Scientist: This site on the Cerasicoccus anti-sigma factor antagonist mixes hydrophobic side chains with serines and charged groups. How does a binder cover the greasy parts without stranding the polar ones?

The target is: MKLFDHLIQEKAQLEVKVLVSRLDASVCEEFKRYIDSLWAENLQQITLDMSSVHFIDSSGVGALIGIQKRWGRGTIMLRGVTSHVRSVIELLRLQREFTLLDE

The starting 93-residue minibinder is: MSLKEKVEKVKEKLKEVAEKYGSEKLENIAEQVDKELDKLLKNPDINRGNKADLLDYLADRLLEAIESGASAEEIEEIAEDYREFLKRIAELN

Backbone model:
Amino acid sequence: MKLFDHLIQEKAQLEVKVLVSRLDASVCEEFKRYIDSLWAENLQQITLDMSSVHFIDSSGVGALIGIQKRWGRGTIMLRGVTSHVRSVIELLRLQREFTLLDE
Amino acid sequence: MSLKEKVEKVKEKLKEVAEKYGSEKLENIAEQVDKELDKLLKNPDINRGNKADLLDYLADRLLEAIESGASAEEIEEIAEDYREFLKRIAELN
Repeated sequence: MKLFDHLIQEKAQLEVKVLVSRLDASVCEEFKRYIDSLWAENLQQITLDMSSVHFIDSSGVGALIGIQKRWGRGTIMLRGVTSHVRSVIELLRLQREFTLLDE
Repeated sequence: MSLKEKVEKVKEKLKEVAEKYGSEKLENIAEQVDKELDKLLKNPDINRGNKADLLDYLADRLLEAIESGASAEEIEEIAEDYREFLKRIAELN
């Protein structure tokens, strides 16, 4: 079963498609390993397509922050954030830690 | 630096900067942050895993703003968000 997919775009920008419907404790270690396998010194941004993700828990949020901690603040852009995931980010006052793309 | 040491630094620096700016708002936020951190550190789940990473990361963001000499308004905003994060992370599974 394919949980994640990726495309490397021009200017060293990585796009990752998060294909799970729930970004929670059950998948977070595999998610972090997948992102780590894609890391390259010349990458400047990672865009996560979150449009399939309709649920996130504290493990999922922690995984997103852990990627920021490793790659640097301002590196993560989130595309297609759904209403529940957006609510959790806002509840935890984390909207400043991510760039939320409209689409 | 351990999470416990970083938490004590947050408490100290928030009190210090509130006094420096003479900000009653920051004093109230610092007191609330102090209480929330004490409650959270009694919970062993907070000391491990992704929640601990969240707590550590956001503490660094607040300390960075204070140590870089950010305005009172900017520090108040970041500290208020940190307080709300502390209240909510205890409720999120």

Colleague: The structures and binding outcomes here are all computed predictions, not measurements. The binder starts with its third helix against target S58, I65, K69 and E97, and its fourth along target L91, L92, R93 and R96. Each mutant is made from, and compared with, the best so far, the working design.

Scientist: Does N50Q+F85Y improve binding, or is it a liability?

Colleague: It's predicted to be a severe liability. In the third helix, binder N50 hydrogen-bonds to target K32 and lies against S59 and G62; in the fourth, F85 touches target L92. The mutant has no reliable placement, so neither the longer amide nor the added hydroxyl can be singled out.

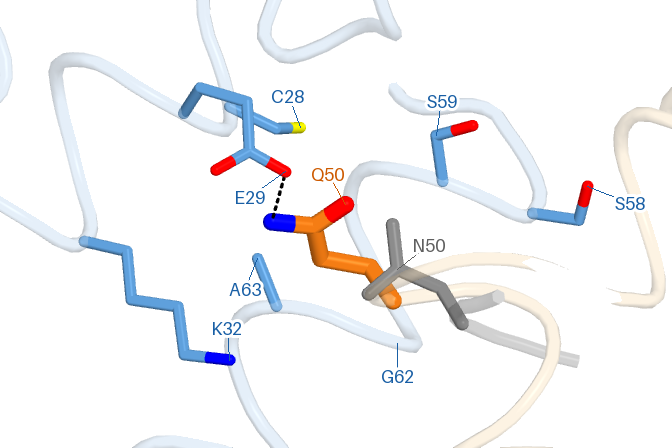
Binder N50Q, old side chain gray and new orange, with target residues including K32, S59 and G62 in blue. Here and below, any dashes link polar atoms that lie close in one sampled model; a bond that most other predictions lack is treated as absent in the text.

Scientist: How does L54F+L92I affect affinity?

Colleague: Predicted affinity decreases. In the third helix, F54 keeps leucine's contact with target I65 and adds G62. In the binder's tail, I92 keeps the same target neighbours, D57, S58, V88 and L92. Binder K51 loses target S58, perhaps reflecting a shifted fit.

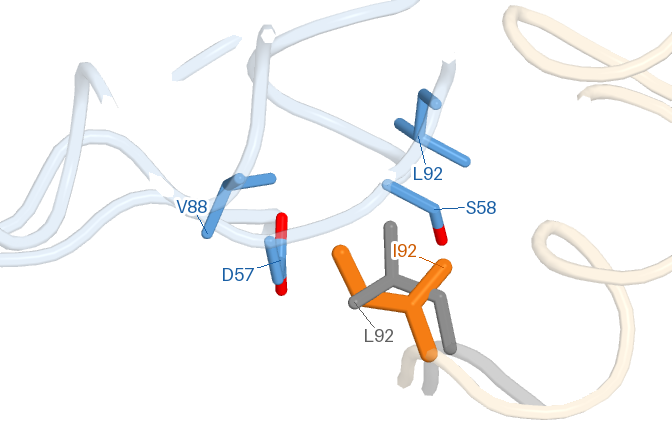
Binder L92I beside target D57, S58, V88 and L92.

Scientist: Is R61D+D81Y harmful or helpful to the complex?

Colleague: Very harmful in the prediction, which finds no dependable arrangement. Binder R61, in the third helix, originally forms a salt bridge with target E97, and D81, in the fourth, pairs with target R93 and R96. Reversing one charge and removing the other plausibly spoils that match.

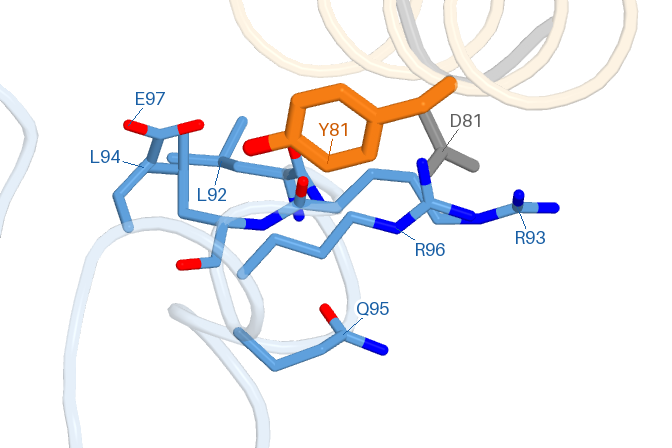
Binder D81Y, overlaid on the earlier design's pose, near target R93, R96 and E97.

Scientist: Is E64R+N93F an improvement or a liability?

Colleague: A predicted liability. Binder E64, in the third helix, grazes target R73, whereas R64 has no lasting partner. At the binder's end, F93 rests against target S58 but lacks N93's backbone hydrogen bond to it. Binder Y57 and R61 also lose target K69 and R73, respectively.

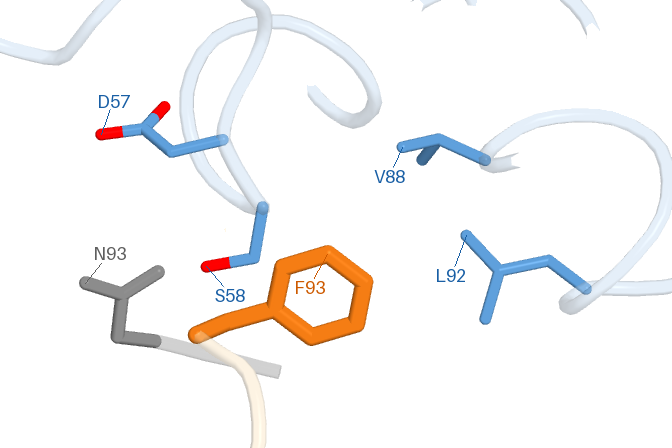
Binder N93F with target D57, S58, V88 and L92.

Scientist: What does L26V+R61K do to affinity?

Colleague: Computed affinity falls. Binder position 26, in the second helix, has no stable target contact either way. K61 keeps the salt bridge to target E97 and leaves R73, while binder E77 loses its bridge to target R96. Conserving the charge doesn't preserve the surrounding contacts here, though either replacement could be responsible.

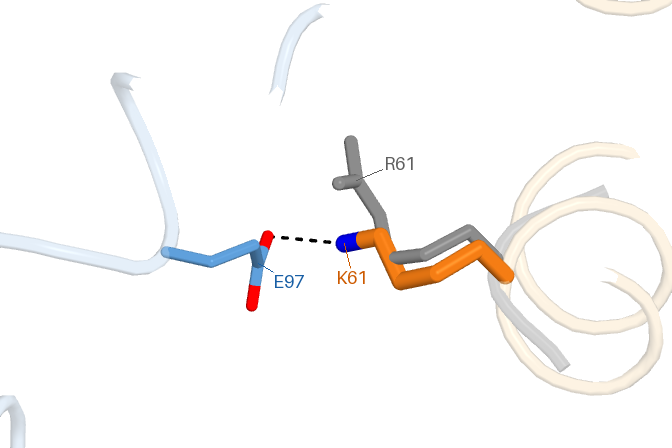
Binder R61K near target E97, with the old binder overlaid on the new pose.

Scientist: Does L54F alone help or harm?

Colleague: It's predicted to harm. Where leucine touches target I65, phenylalanine also reaches V61 and G62, and binder N50 gains a hydrogen bond to target S59's backbone. Those gains don't explain the decline; the ring may simply fit this spot less comfortably.

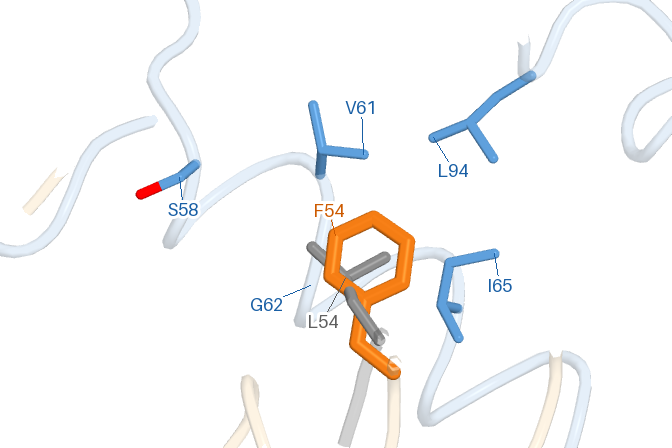
Binder L54F among target V61, G62 and I65.

Scientist: Does F85V+N93Q improve binding or weaken it?

Colleague: It improves predicted binding and becomes the working design. The smaller V85 keeps target L92 and adds R93, while Q93 gives up the backbone hydrogen bond and only brushes target D57, S58 and S59. Binder D53 gains a salt bridge to target K32, and Y57 trades target K69 for L94, although binder L54 and L58 lose contacts. The helices may settle better, but neither replacement is isolated.

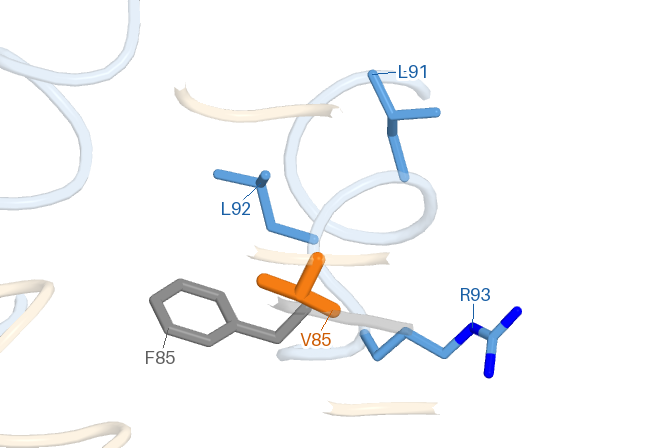
Binder F85V beside target L91, L92 and R93.

Scientist: How does affinity respond to L54A?

Colleague: It's predicted to drop sharply. Binder L54 now rests on target V61, and with alanine no credible bound structure emerges. Since phenylalanine also fared worse, this position seems to suit a medium-sized hydrophobic side chain.

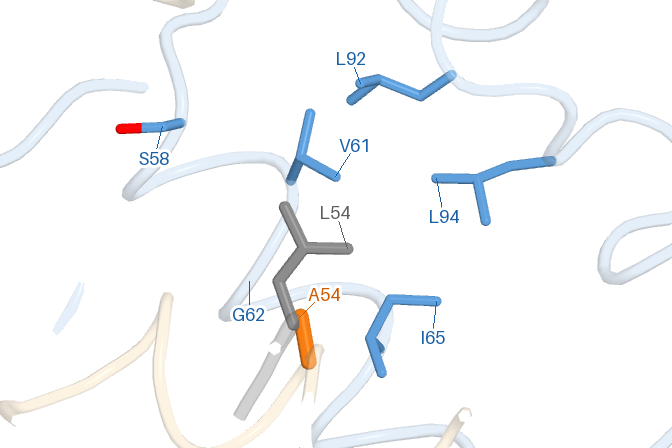
Binder L54A with target V61, I65 and L94.

Scientist: Is Y57W+I89Y helpful or harmful?

Colleague: Very harmful, as modelled. In the third helix, W57 keeps tyrosine's contact with target I65 and hydrogen bond to E97, but leaves L94 for Q68, K69 and R73. In the fourth, I89 skims target S58 and L92, and Y89 only the latter. Binder D53 loses its salt bridge, and R61 loses a hydrogen bond it now makes to target R93's backbone. The combined bulk may displace the binder.

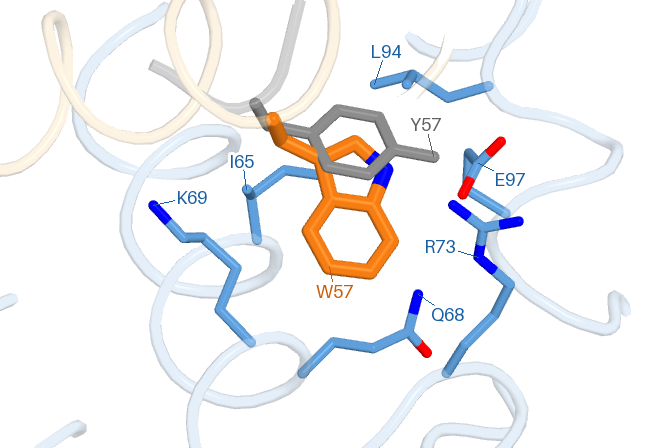
Binder Y57W among target I65, K69, L94 and E97.

Scientist: Is Y57F+I78Q a gain for binding or a liability?

Colleague: A predicted gain, and both replacements join the working design. F57 loses the hydrogen bond to target E97 but still sits against I65, L94 and E97, suggesting that the ring matters more than the hydroxyl. Binder position 78, in the fourth helix, has no persistent target contact before or after, though it could contribute indirectly.

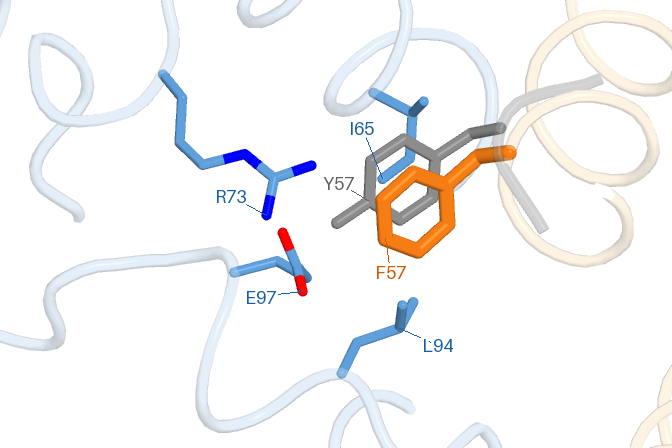
Binder Y57F with target I65, L94 and E97.

Scientist: What is the effect of F57W on affinity?

Colleague: Expected affinity decreases. Tryptophan keeps target I65 and E97 but again leaves L94, reaching K69 and R73. The smaller phenyl ring probably suits the hydrophobic patch better than an indole extending toward charged residues.

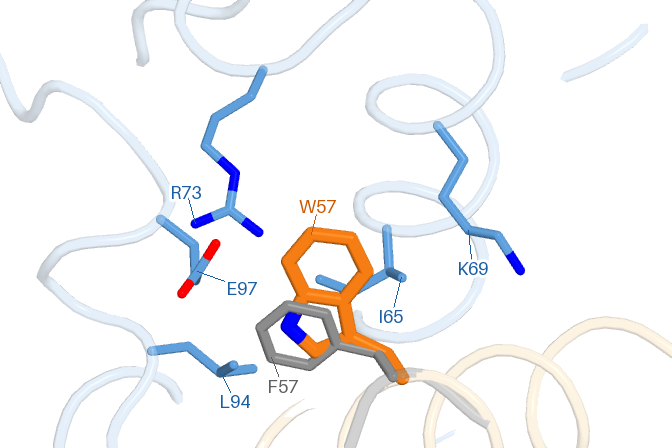
Binder F57W beside target I65, K69, R73 and L94.

Scientist: Does K51L+R61H harm the complex or help it?

Colleague: The prediction is harm. Binder K51, in the third helix, lies against target S59, while leucine merely grazes S58. Binder R61 touches target R93 and hydrogen-bonds to the backbone of target L92 and R93; histidine holds no stable contact, perhaps because it lacks the reach.

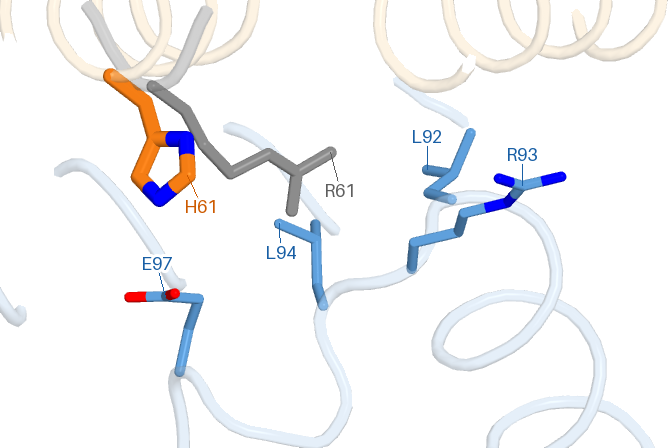
Binder R61H near target L92, R93 and E97.

Scientist: Does I46F improve binding, or detract from it?

Colleague: It improves modelled binding and is carried forward. In this binder loop, isoleucine has no consistent target contact, and phenylalanine only brushes target S58. So light a touch doesn't really explain the gain.

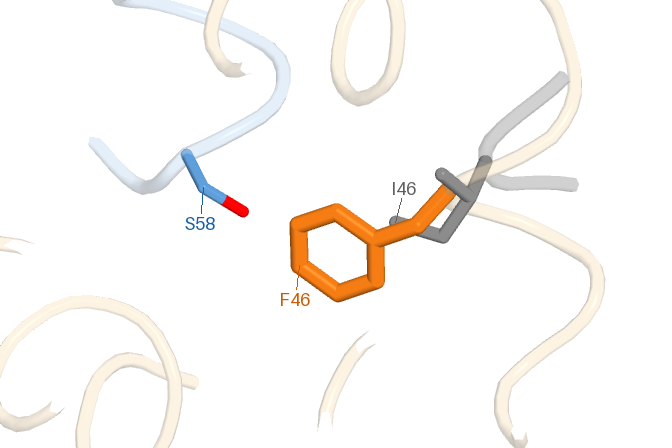
Binder I46F near target S58.

Scientist: Which way does D60E+R61K move affinity?

Colleague: Down, by prediction. Binder position 60, in the third helix, has no steady partner with either acid. K61 exchanges arginine's hydrogen bonds to the backbone of target L92 and R93 for a salt bridge with E97. Arginine's broad hydrogen-bonding group may offer more than charge alone, although lysine never appears as a lone replacement.

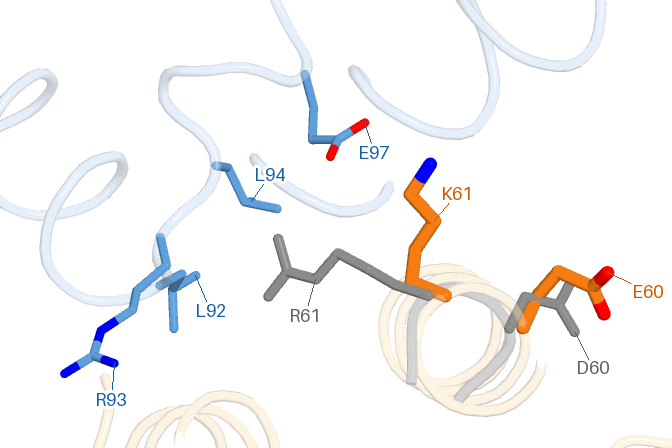
Binder D60E+R61K with target L92, R93 and E97.

Scientist: Is R61E harmful or helpful?

Colleague: It's predicted to be very harmful. Glutamate forms a salt bridge with target R73, but loses the backbone hydrogen bonds and sits near target E97. A carboxylate cannot donate hydrogen bonds to backbone carbonyls, and the neighbouring acid probably repels it.

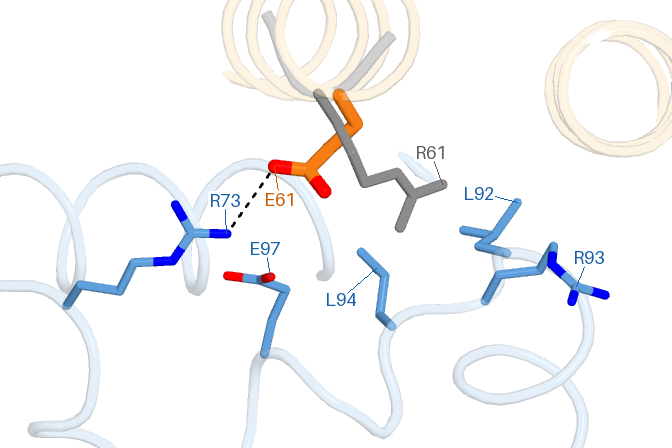
Binder R61E among target R73, L92, R93 and E97.

Scientist: Is I89L an improvement or a liability?

Colleague: Neither; predicted binding is about the same, so the working design stays. Both side chains rest on target L92, as suits their similar size and greasiness. Binder K51 loses target S59 without evident cost.

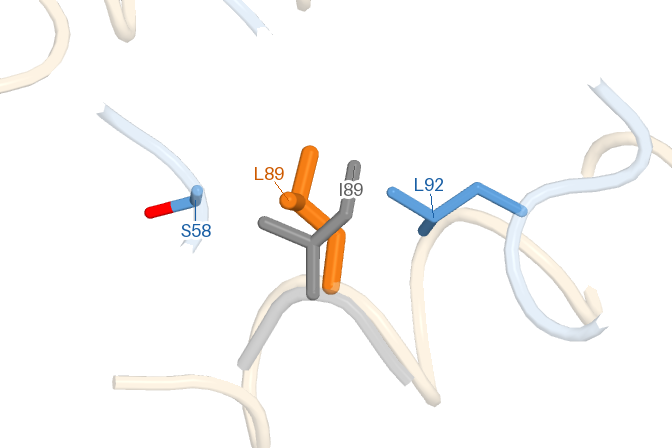
Binder I89L beside target S58 and L92.

Scientist: Which design comes out best overall?

Colleague: The one carrying I46F+Y57F+I78Q+F85V+N93Q. It is predicted to bind far better than the start, with a confidently modelled interface.

Its sequence is: MSLKEKVEKVKEKLKEVAEKYGSEKLENIAEQVDKELDKLLKNPDFNRGNKADLLDFLADRLLEAIESGASAEEIEEQAEDYREVLKRIAELQ

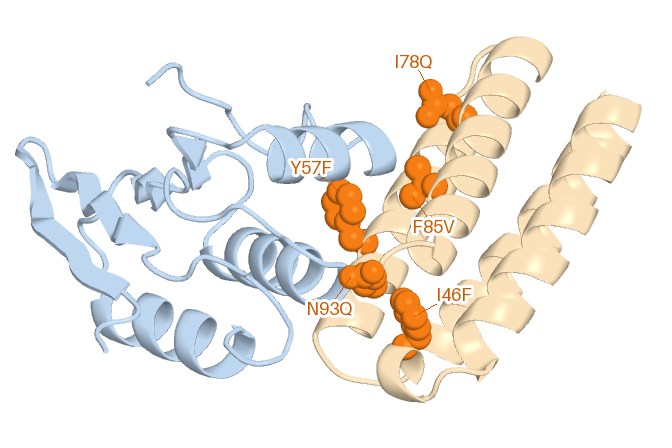
The whole final complex, target pale blue and binder pale orange, with side chains that differ from the start as orange spheres.

Scientist: So what does this target want from a binder?

Colleague: The predictions favor a hydrophobic centre of moderately sized side chains: binder L54 on target V61, binder F57 on target I65 and L94, and binder V85 with isoleucine or leucine at 89 on target L92. Binder R88 and L92 extend the packing to target L91 and V88, respectively.

Around that centre, they favor keeping the polar partners. Binder R61 hydrogen-bonds to the backbone of target L92 and R93, binder N50 to target E29 and K32, and binder D56 pairs with target K69. Phenylalanine at binder 46 helps for unclear reasons, while F57 with Q78, and V85 with Q93, are supported as gains only in pairs.

On the binder, they disfavor alanine or phenylalanine at 54, tryptophan at 57, and an acid at 61, where mutants carrying lysine or histidine also fall behind. Matching size and hydrogen bonding appears to matter more here than touching more of the target.